Target, cysteine proteinase inhibitor 3 from Pentapetalae (possibly a single domain of it): MESKTFWIVTLLLCGTIQLAICRSEEKSTEKTMMLGGVHDLRGNQNSGEIESLARFAIQEHNKQQNKILEFKKIVKAREQVVAGTMYHLTLEAKEGDQTKNFEAKVWVKPWMNFKQLQEFKESSS

Starting binder, a 122-residue nanobody: QVQLQESGGGSVQAGGSLKLSCAASGRTSGIALMGWFRQAPGQDREFVATISWGGVTDYADSVKGRFTISRDNAKNTGYLQMNSLKPEDTAVYYCAAIEFLGGGALGYKIYWGQGTQVTVSS

Here is the predicted structure of the unmutated complex.
Amino acid sequence: MESKTFWIVTLLLCGTIQLAICRSEEKSTEKTMMLGGVHDLRGNQNSGEIESLARFAIQEHNKQQNKILEFKKIVKAREQVVAGTMYHLTLEAKEGDQTKNFEAKVWVKPWMNFKQLQEFKESSS
Amino acid sequence: QVQLQESGGGSVQAGGSLKLSCAASGRTSGIALMGWFRQAPGQDREFVATISWGGVTDYADSVKGRFTISRDNAKNTGYLQMNSLKPEDTAVYYCAAIEFLGGGALGYKIYWGQGTQVTVSS
Repeated sequence: MESKTFWIVTLLLCGTIQLAICRSEEKSTEKTMMLGGVHDLRGNQNSGEIESLARFAIQEHNKQQNKILEFKKIVKAREQVVAGTMYHLTLEAKEGDQTKNFEAKVWVKPWMNFKQLQEFKESSS
Repeated sequence: QVQLQESGGGSVQAGGSLKLSCAASGRTSGIALMGWFRQAPGQDREFVATISWGGVTDYADSVKGRFTISRDNAKNTGYLQMNSLKPEDTAVYYCAAIEFLGGGALGYKIYWGQGTQVTVSS
């Protein structure tokens, strides 16, 4: 009886703490976005559109550096409000028989039909 | 859901200055960028300048060094200071508010003002 009561109270406290943490994270994300900081993607983004940017980044890198990387997956995607959006992508791609992680920055201004690879580097340090 | 009201347009001689204002009202909390576009007769609407909430700016090459975009976030108002005006700057200037719908610039909506005429004579 006391053990079940303890679990019920613990679950309620954990749920309340999670709600407070989620509310705090939402406020921090909004403040970071408004000030132009980097934050995790929010809202109902289409993963296909983010994948298109990742493939664009790899294609541009391959062309510019004479490489043959093969896109595998997006590991992490973050965004930054600038004069447009800077996408910070952590990508998994194949180089020969090895799978490696890369960091890419892609600047997008769709009202100008503009996207540009700003940075591409291997993220293992 | 967002209404934009431009003001400050008019006629000036070449070399003159004008300052455009754009007051935003309605549901402004999602507006990531404010900007200005312009349209001369027989031309497509072209980008002039944008400014983010945090003050990051971008300008068309044709106006860099002559135009300055700014905003007052407390008043939800954007401004375009236009100096050293040329006859080629003659156009209807439209205020724009850009809302990101999630995924940043990949999902966006532009709200337009009614436009304000700027005429620069020789």

The target site combined helix residues (Met34, Leu35, Glu49, Leu53), strand residues (Val81, Tyr87, Trp107, Lys109) and loops, including Val82–Gly84 and Pro110–Met112. Residues are numbered sequentially along each chain, not by an antibody scheme. All structures and effects on binding were computed from predictions of the interface, and none was measured.

The first design made the edit F100L in CDR3, where Phe100 had rested against target Val81 and Trp111. It was predicted to boost binding and became the running best. Leu100 kept Val81, left Trp111 and formed a backbone hydrogen bond to target Arg42. Binder residues 103–105 lost backbone hydrogen bonds, so the contacts did not readily explain the gain.

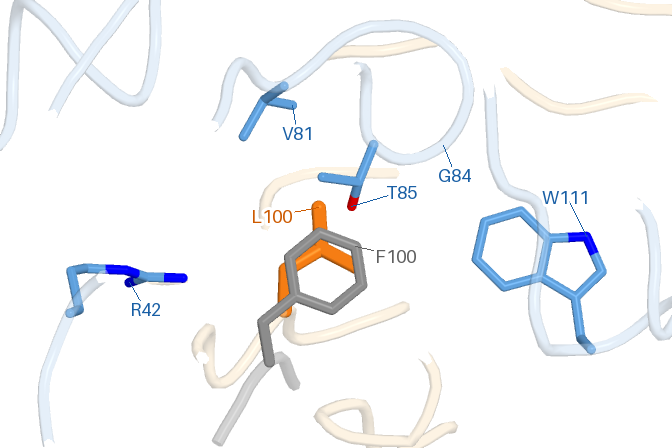
F100L near target Arg42, Val81 and Trp111, with the old side chain gray, the new one orange and target residues blue. Only one of the repeated predictions is pictured each time, with dashes for its possible hydrogen bonds; the text counts only contacts that most of the models share.

D58S changed a CDR2 aspartate that lay against target Trp107 and formed a salt bridge with target Lys109. The modelled interface deteriorated sharply, and no reliable pose emerged. Short, neutral serine probably could not replace the charge pairing.

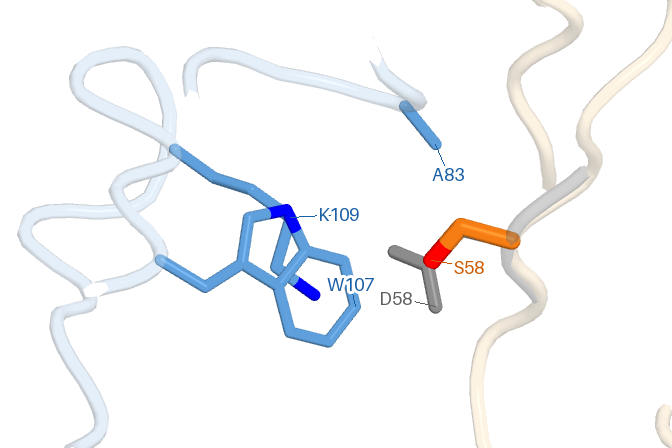
D58S overlaid on the earlier pose, with target Trp107 and Lys109.

S52W/G54V/A105S altered three lightly engaged residues: Ser52 grazed target Val81 and Val82, Gly54 target Met34, and Ala105 target Glu49. A large predicted loss followed, with the binder's placement uncertain. Added bulk may have crowded CDR2, although no edit was isolated.

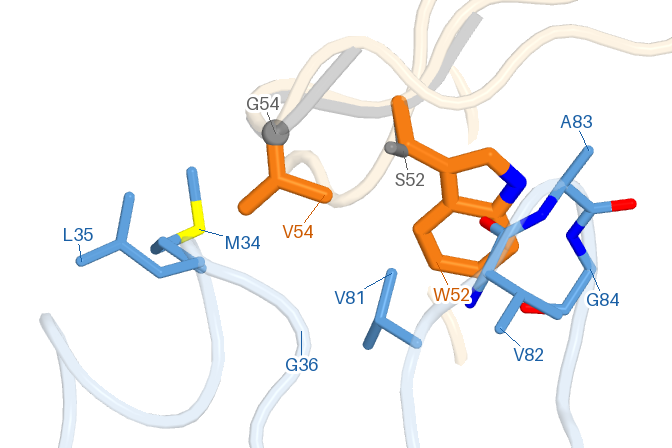
S52W and G54V overlaid on the earlier pose, with target Met34, Val81 and Val82.

In G54D/L101A, the replaced residues had only brushed the target, Gly54 at Met34 and Leu101 at Arg42. The pair was predicted to diminish binding greatly and gave no dependable complex. Aspartate may have fitted poorly beside the nonpolar methionine, but the alanine could also have contributed.

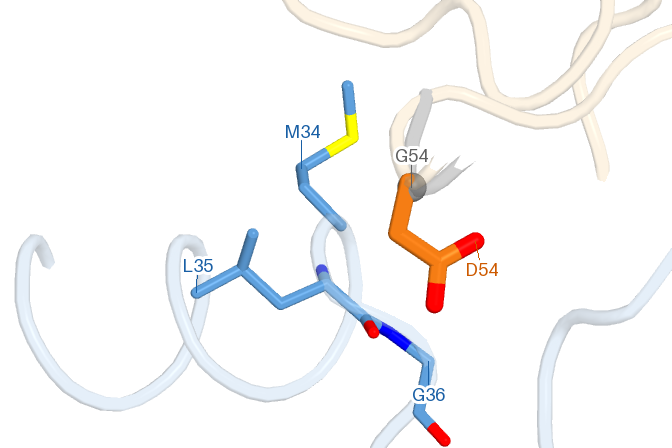
G54D overlaid on the earlier pose, with target Met34, Leu35 and Gly36.

G30Y/T50D replaced Gly30 in CDR1, which had no stable target contact, and Thr50 in CDR2, which skimmed target Ala83 and Trp111. The modelled interface improved greatly, making this the running best. Asp50 formed a salt bridge with target Lys109, binder Leu100 now reached Trp111, and Tyr30 found no consistent partner. Additional negative charge at the lysine was a plausible cause, though the edits were not separated.

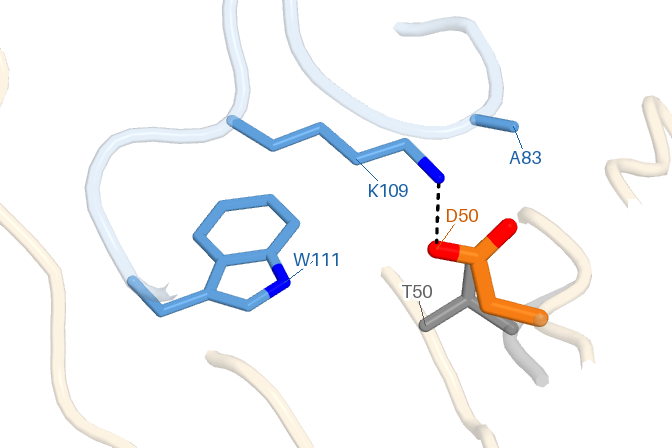
T50D with target Ala83, Lys109 and Trp111.

G54Q edited a glycine whose backbone was now hydrogen-bonded to that of target Met34. The result was a large predicted loss. Gln54 held no lasting contact and the pose shifted: binder Ser52 and Val56 moved onto target Ala83, Val56 left target Val82, and binder Asp58 left target Trp107. The close backbone approach probably depended on glycine's small size or flexibility.

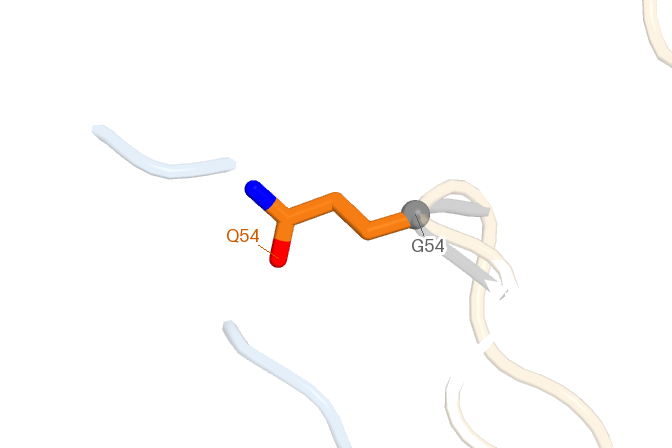
G54Q, with the old binder overlaid on the new pose and no target residue near enough to draw.

D50T/S52D/G54D changed the binder residues that paired with target Lys109, grazed target Val81 and Val82, and bonded to target Met34, respectively. Predicted binding fell steeply, and the binder could not be placed reliably. Removing the charge at 50 while setting carboxylates beside nonpolar residues offered several possible causes.

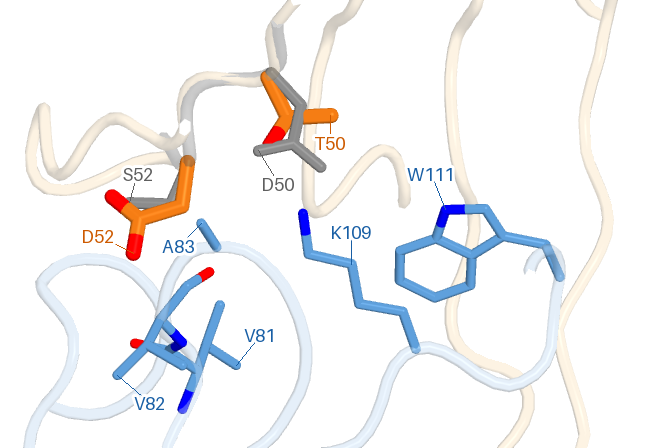
S52D and D50T overlaid on the earlier pose, with target Val81, Val82 and Lys109.

I98W enlarged a CDR3 residue that sat against target Trp111. The modelled interface deteriorated severely, leaving no trustworthy pose. A space suited to isoleucine was probably too tight for an indole ring.

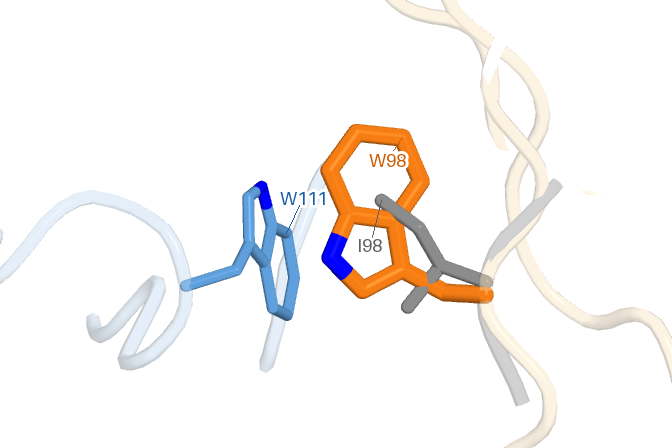
I98W overlaid on the earlier pose, with target Trp111.

G54V put a branched side chain on the residue sharing a backbone hydrogen bond with target Met34. This edit was predicted to diminish binding greatly, and the pose was unresolved. Nonpolar valine and polar glutamine had now each fared poorly alone, suggesting a constraint of space or backbone shape rather than polarity.

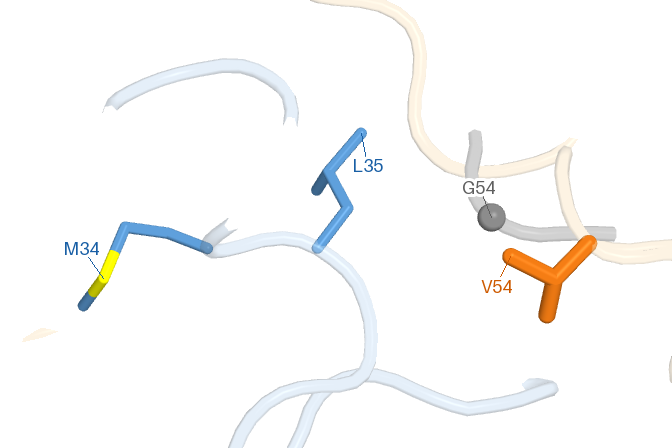
G54V with target Met34 and Leu35.

G54L/I98T/L106K combined edits at Gly54, bonded to target Met34; Ile98, against target Trp111; and Leu106, against target Glu49, Leu53 and Tyr87. Another large predicted loss resulted, without a credible complex. Losing the glycine might have sufficed, so little could be inferred about the other edits.

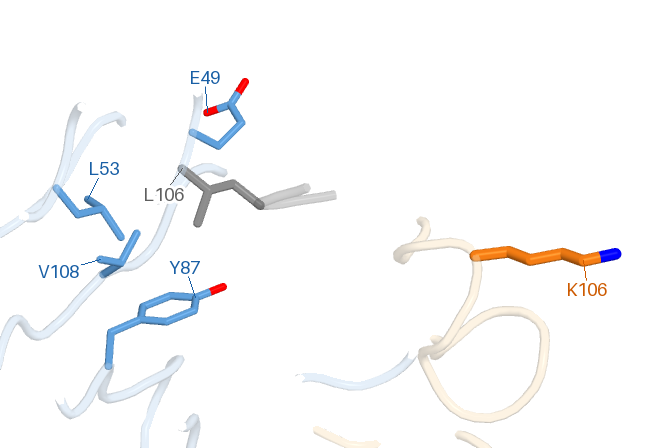
L106K overlaid on the earlier pose, with target Glu49, Leu53 and Tyr87.

D50T/G104R replaced Asp50, a partner of target Lys109, and Gly104, which lightly touched target Leu41, Glu49 and Ile50. The modelled interface deteriorated substantially. Thr50 only skimmed target Ala83 and Trp111, while Arg104 formed a backbone hydrogen bond to target Tyr87. Binder Leu100 left Trp111, and binder Leu106 traded Glu49 and Leu53 for target Pro110. Both the missing salt bridge and the CDR3 rearrangement could have mattered.

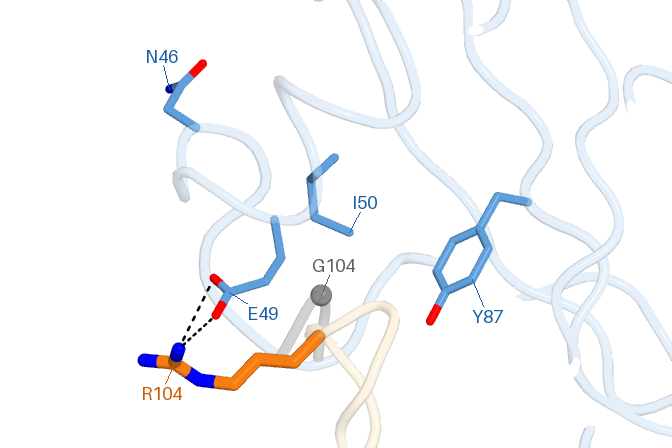
G104R with target Asn46, Glu49, Ile50 and Tyr87.

In D50T/W53R/V56A, Asp50 had paired with target Lys109, Trp53 had covered target Met34 and Leu35, and Val56 had met target Val82. The predicted loss was large. Arg53 and Ala56 retained those partners, but the salt bridge at 50 disappeared, as did binder Leu100's contact with target Trp111. This again suggested a role for Asp50, without isolating it.

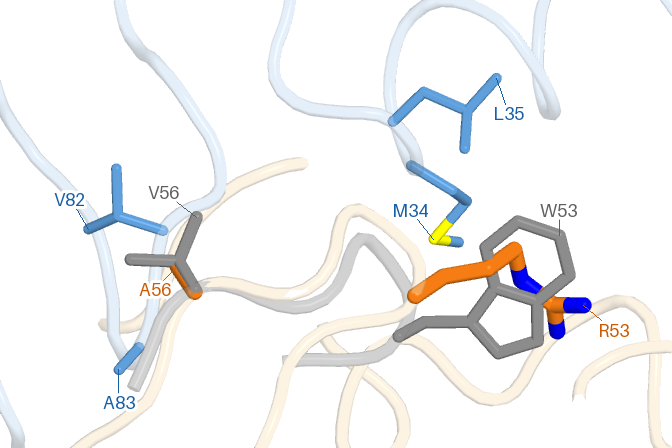
W53R and V56A with target Met34, Leu35, Val82 and Ala83.

L33I/A105P/L106N changed Leu33, against target Ala83 and Trp111; Ala105, grazing target Glu49; and Leu106, against Glu49 and target Leu53 and Tyr87. The combination was predicted to boost binding and became the running best. Ile33 met target Gly84 and Trp111, while Pro105 nestled against Glu49, Leu53, Tyr87 and target Pro110. Asn106 hydrogen-bonded to Glu49 through its backbone and side chain, and the backbone of binder Gly104 bonded to Tyr87. Proline may have stiffened the loop and taken over leucine's packing, freeing position 106 for a polar role, though no edit could be credited individually.

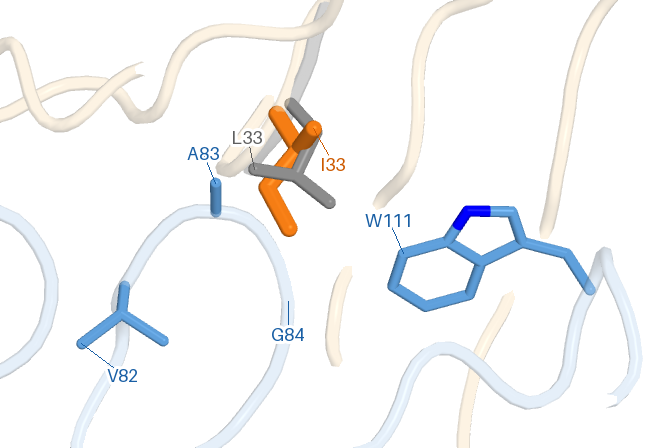
L33I with target Ala83, Gly84 and Trp111.

D50M exchanged the aspartate paired with target Lys109 for a nonpolar residue. The modelled interface deteriorated. Met50 lay against target Trp111, which binder Ile110 no longer reached. Binder Ile33 gained target Val81, and the backbones of binder Leu100 and Gly103 bonded to target Arg42 and Asn46, respectively. These additions apparently did not compensate for the salt bridge, supporting a need for negative charge at 50.

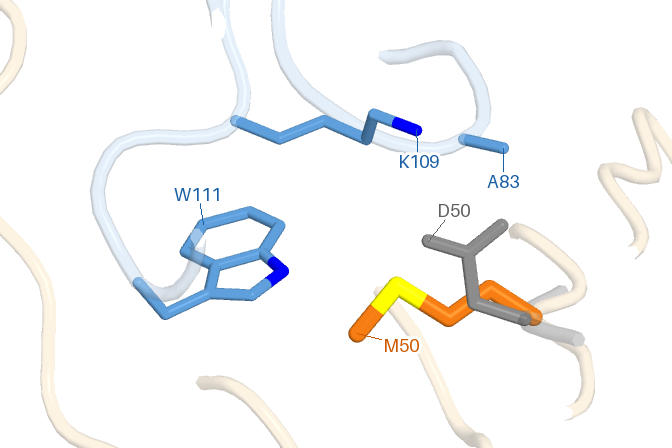
D50M with target Ala83, Lys109 and Trp111.

D50N/L100D/Y108F altered Asp50 at target Lys109, Leu100 at target Val81 and Trp111, and Tyr108 at target Pro110 and Trp111. Predicted binding dropped sharply, with no well-defined pose. Neutralizing position 50 and introducing charge into a nonpolar contact were both plausible causes; the effect of Phe108 remained unknown.

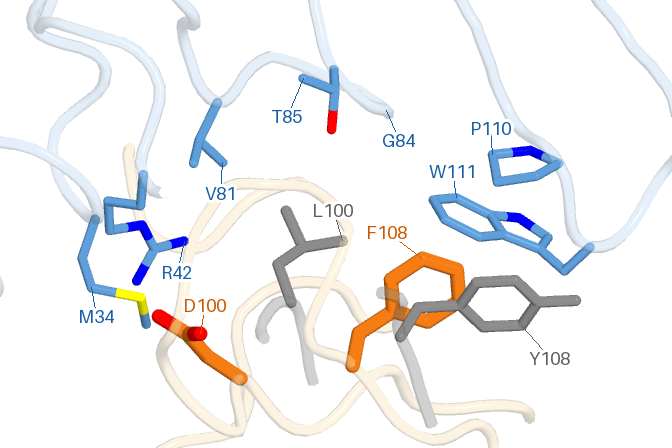
L100D and Y108F overlaid on the earlier pose, with target Val81, Pro110 and Trp111.

W53R/P105A replaced Trp53, against target Met34 and Leu35, and Pro105, against target Glu49, Leu53, Tyr87 and Pro110. The pair gave a predicted loss. Arg53 kept only Met34, and Ala105 exchanged proline's packing for a backbone hydrogen bond to Glu49. Binder Gly103, Gly104 and Asn106 lost hydrogen bonds to target Arg42, Tyr87 and Glu49, respectively. This fitted a loop-ordering role for proline, although removing the tryptophan may also have contributed.

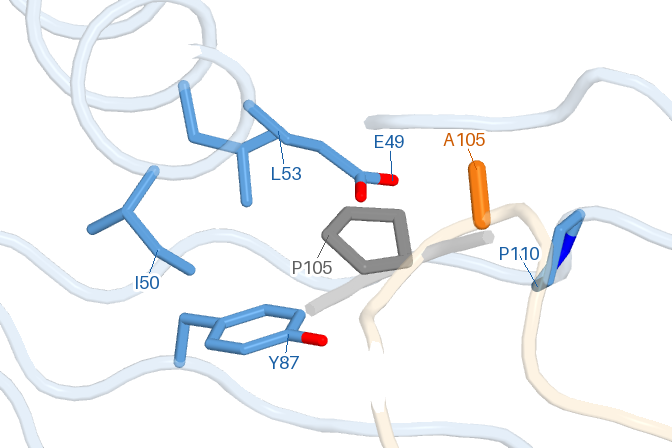
P105A with target Glu49, Leu53, Tyr87 and Pro110.

The best design overall carried G30Y/L33I/T50D/F100L/A105P/L106N: QVQLQESGGGSVQAGGSLKLSCAASGRTSYIAIMGWFRQAPGQDREFVADISWGGVTDYADSVKGRFTISRDNAKNTGYLQMNSLKPEDTAVYYCAAIELLGGGPNGYKIYWGQGTQVTVSS

Its interface was confidently modelled and represented a large predicted gain over the start. In this complex, binder Tyr30 also hydrogen-bonded to target Glu30 and lay against target Met34.

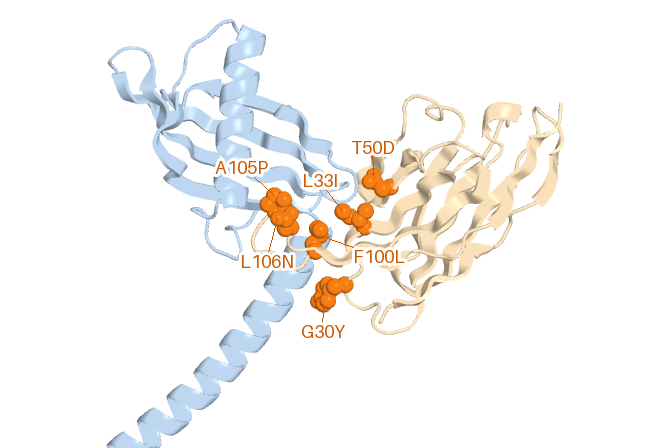
The whole final complex, with the target pale blue, the binder pale orange and side chains differing from the start as orange spheres.

The predictions favored a binder with aspartates at 50 and 58 facing target Lys109, and glycine at 54 against the backbone of target Met34. Around target Trp111, they favored medium aliphatic side chains (binder Ile33, Ile98, Leu100 and Ile110), alongside binder Tyr108 and with framework Phe37 and Phe47 covering target Met112. Evidence from combined edits supported, less directly, binder Trp53 over target Met34 and Leu35, binder Pro105 against target Leu53 and Tyr87, and a hydrogen-bond donor at 106 for target Glu49. The changes they argued against most clearly were neutralizing either aspartate, adding a side chain at 54 and placing a bulky ring at 98.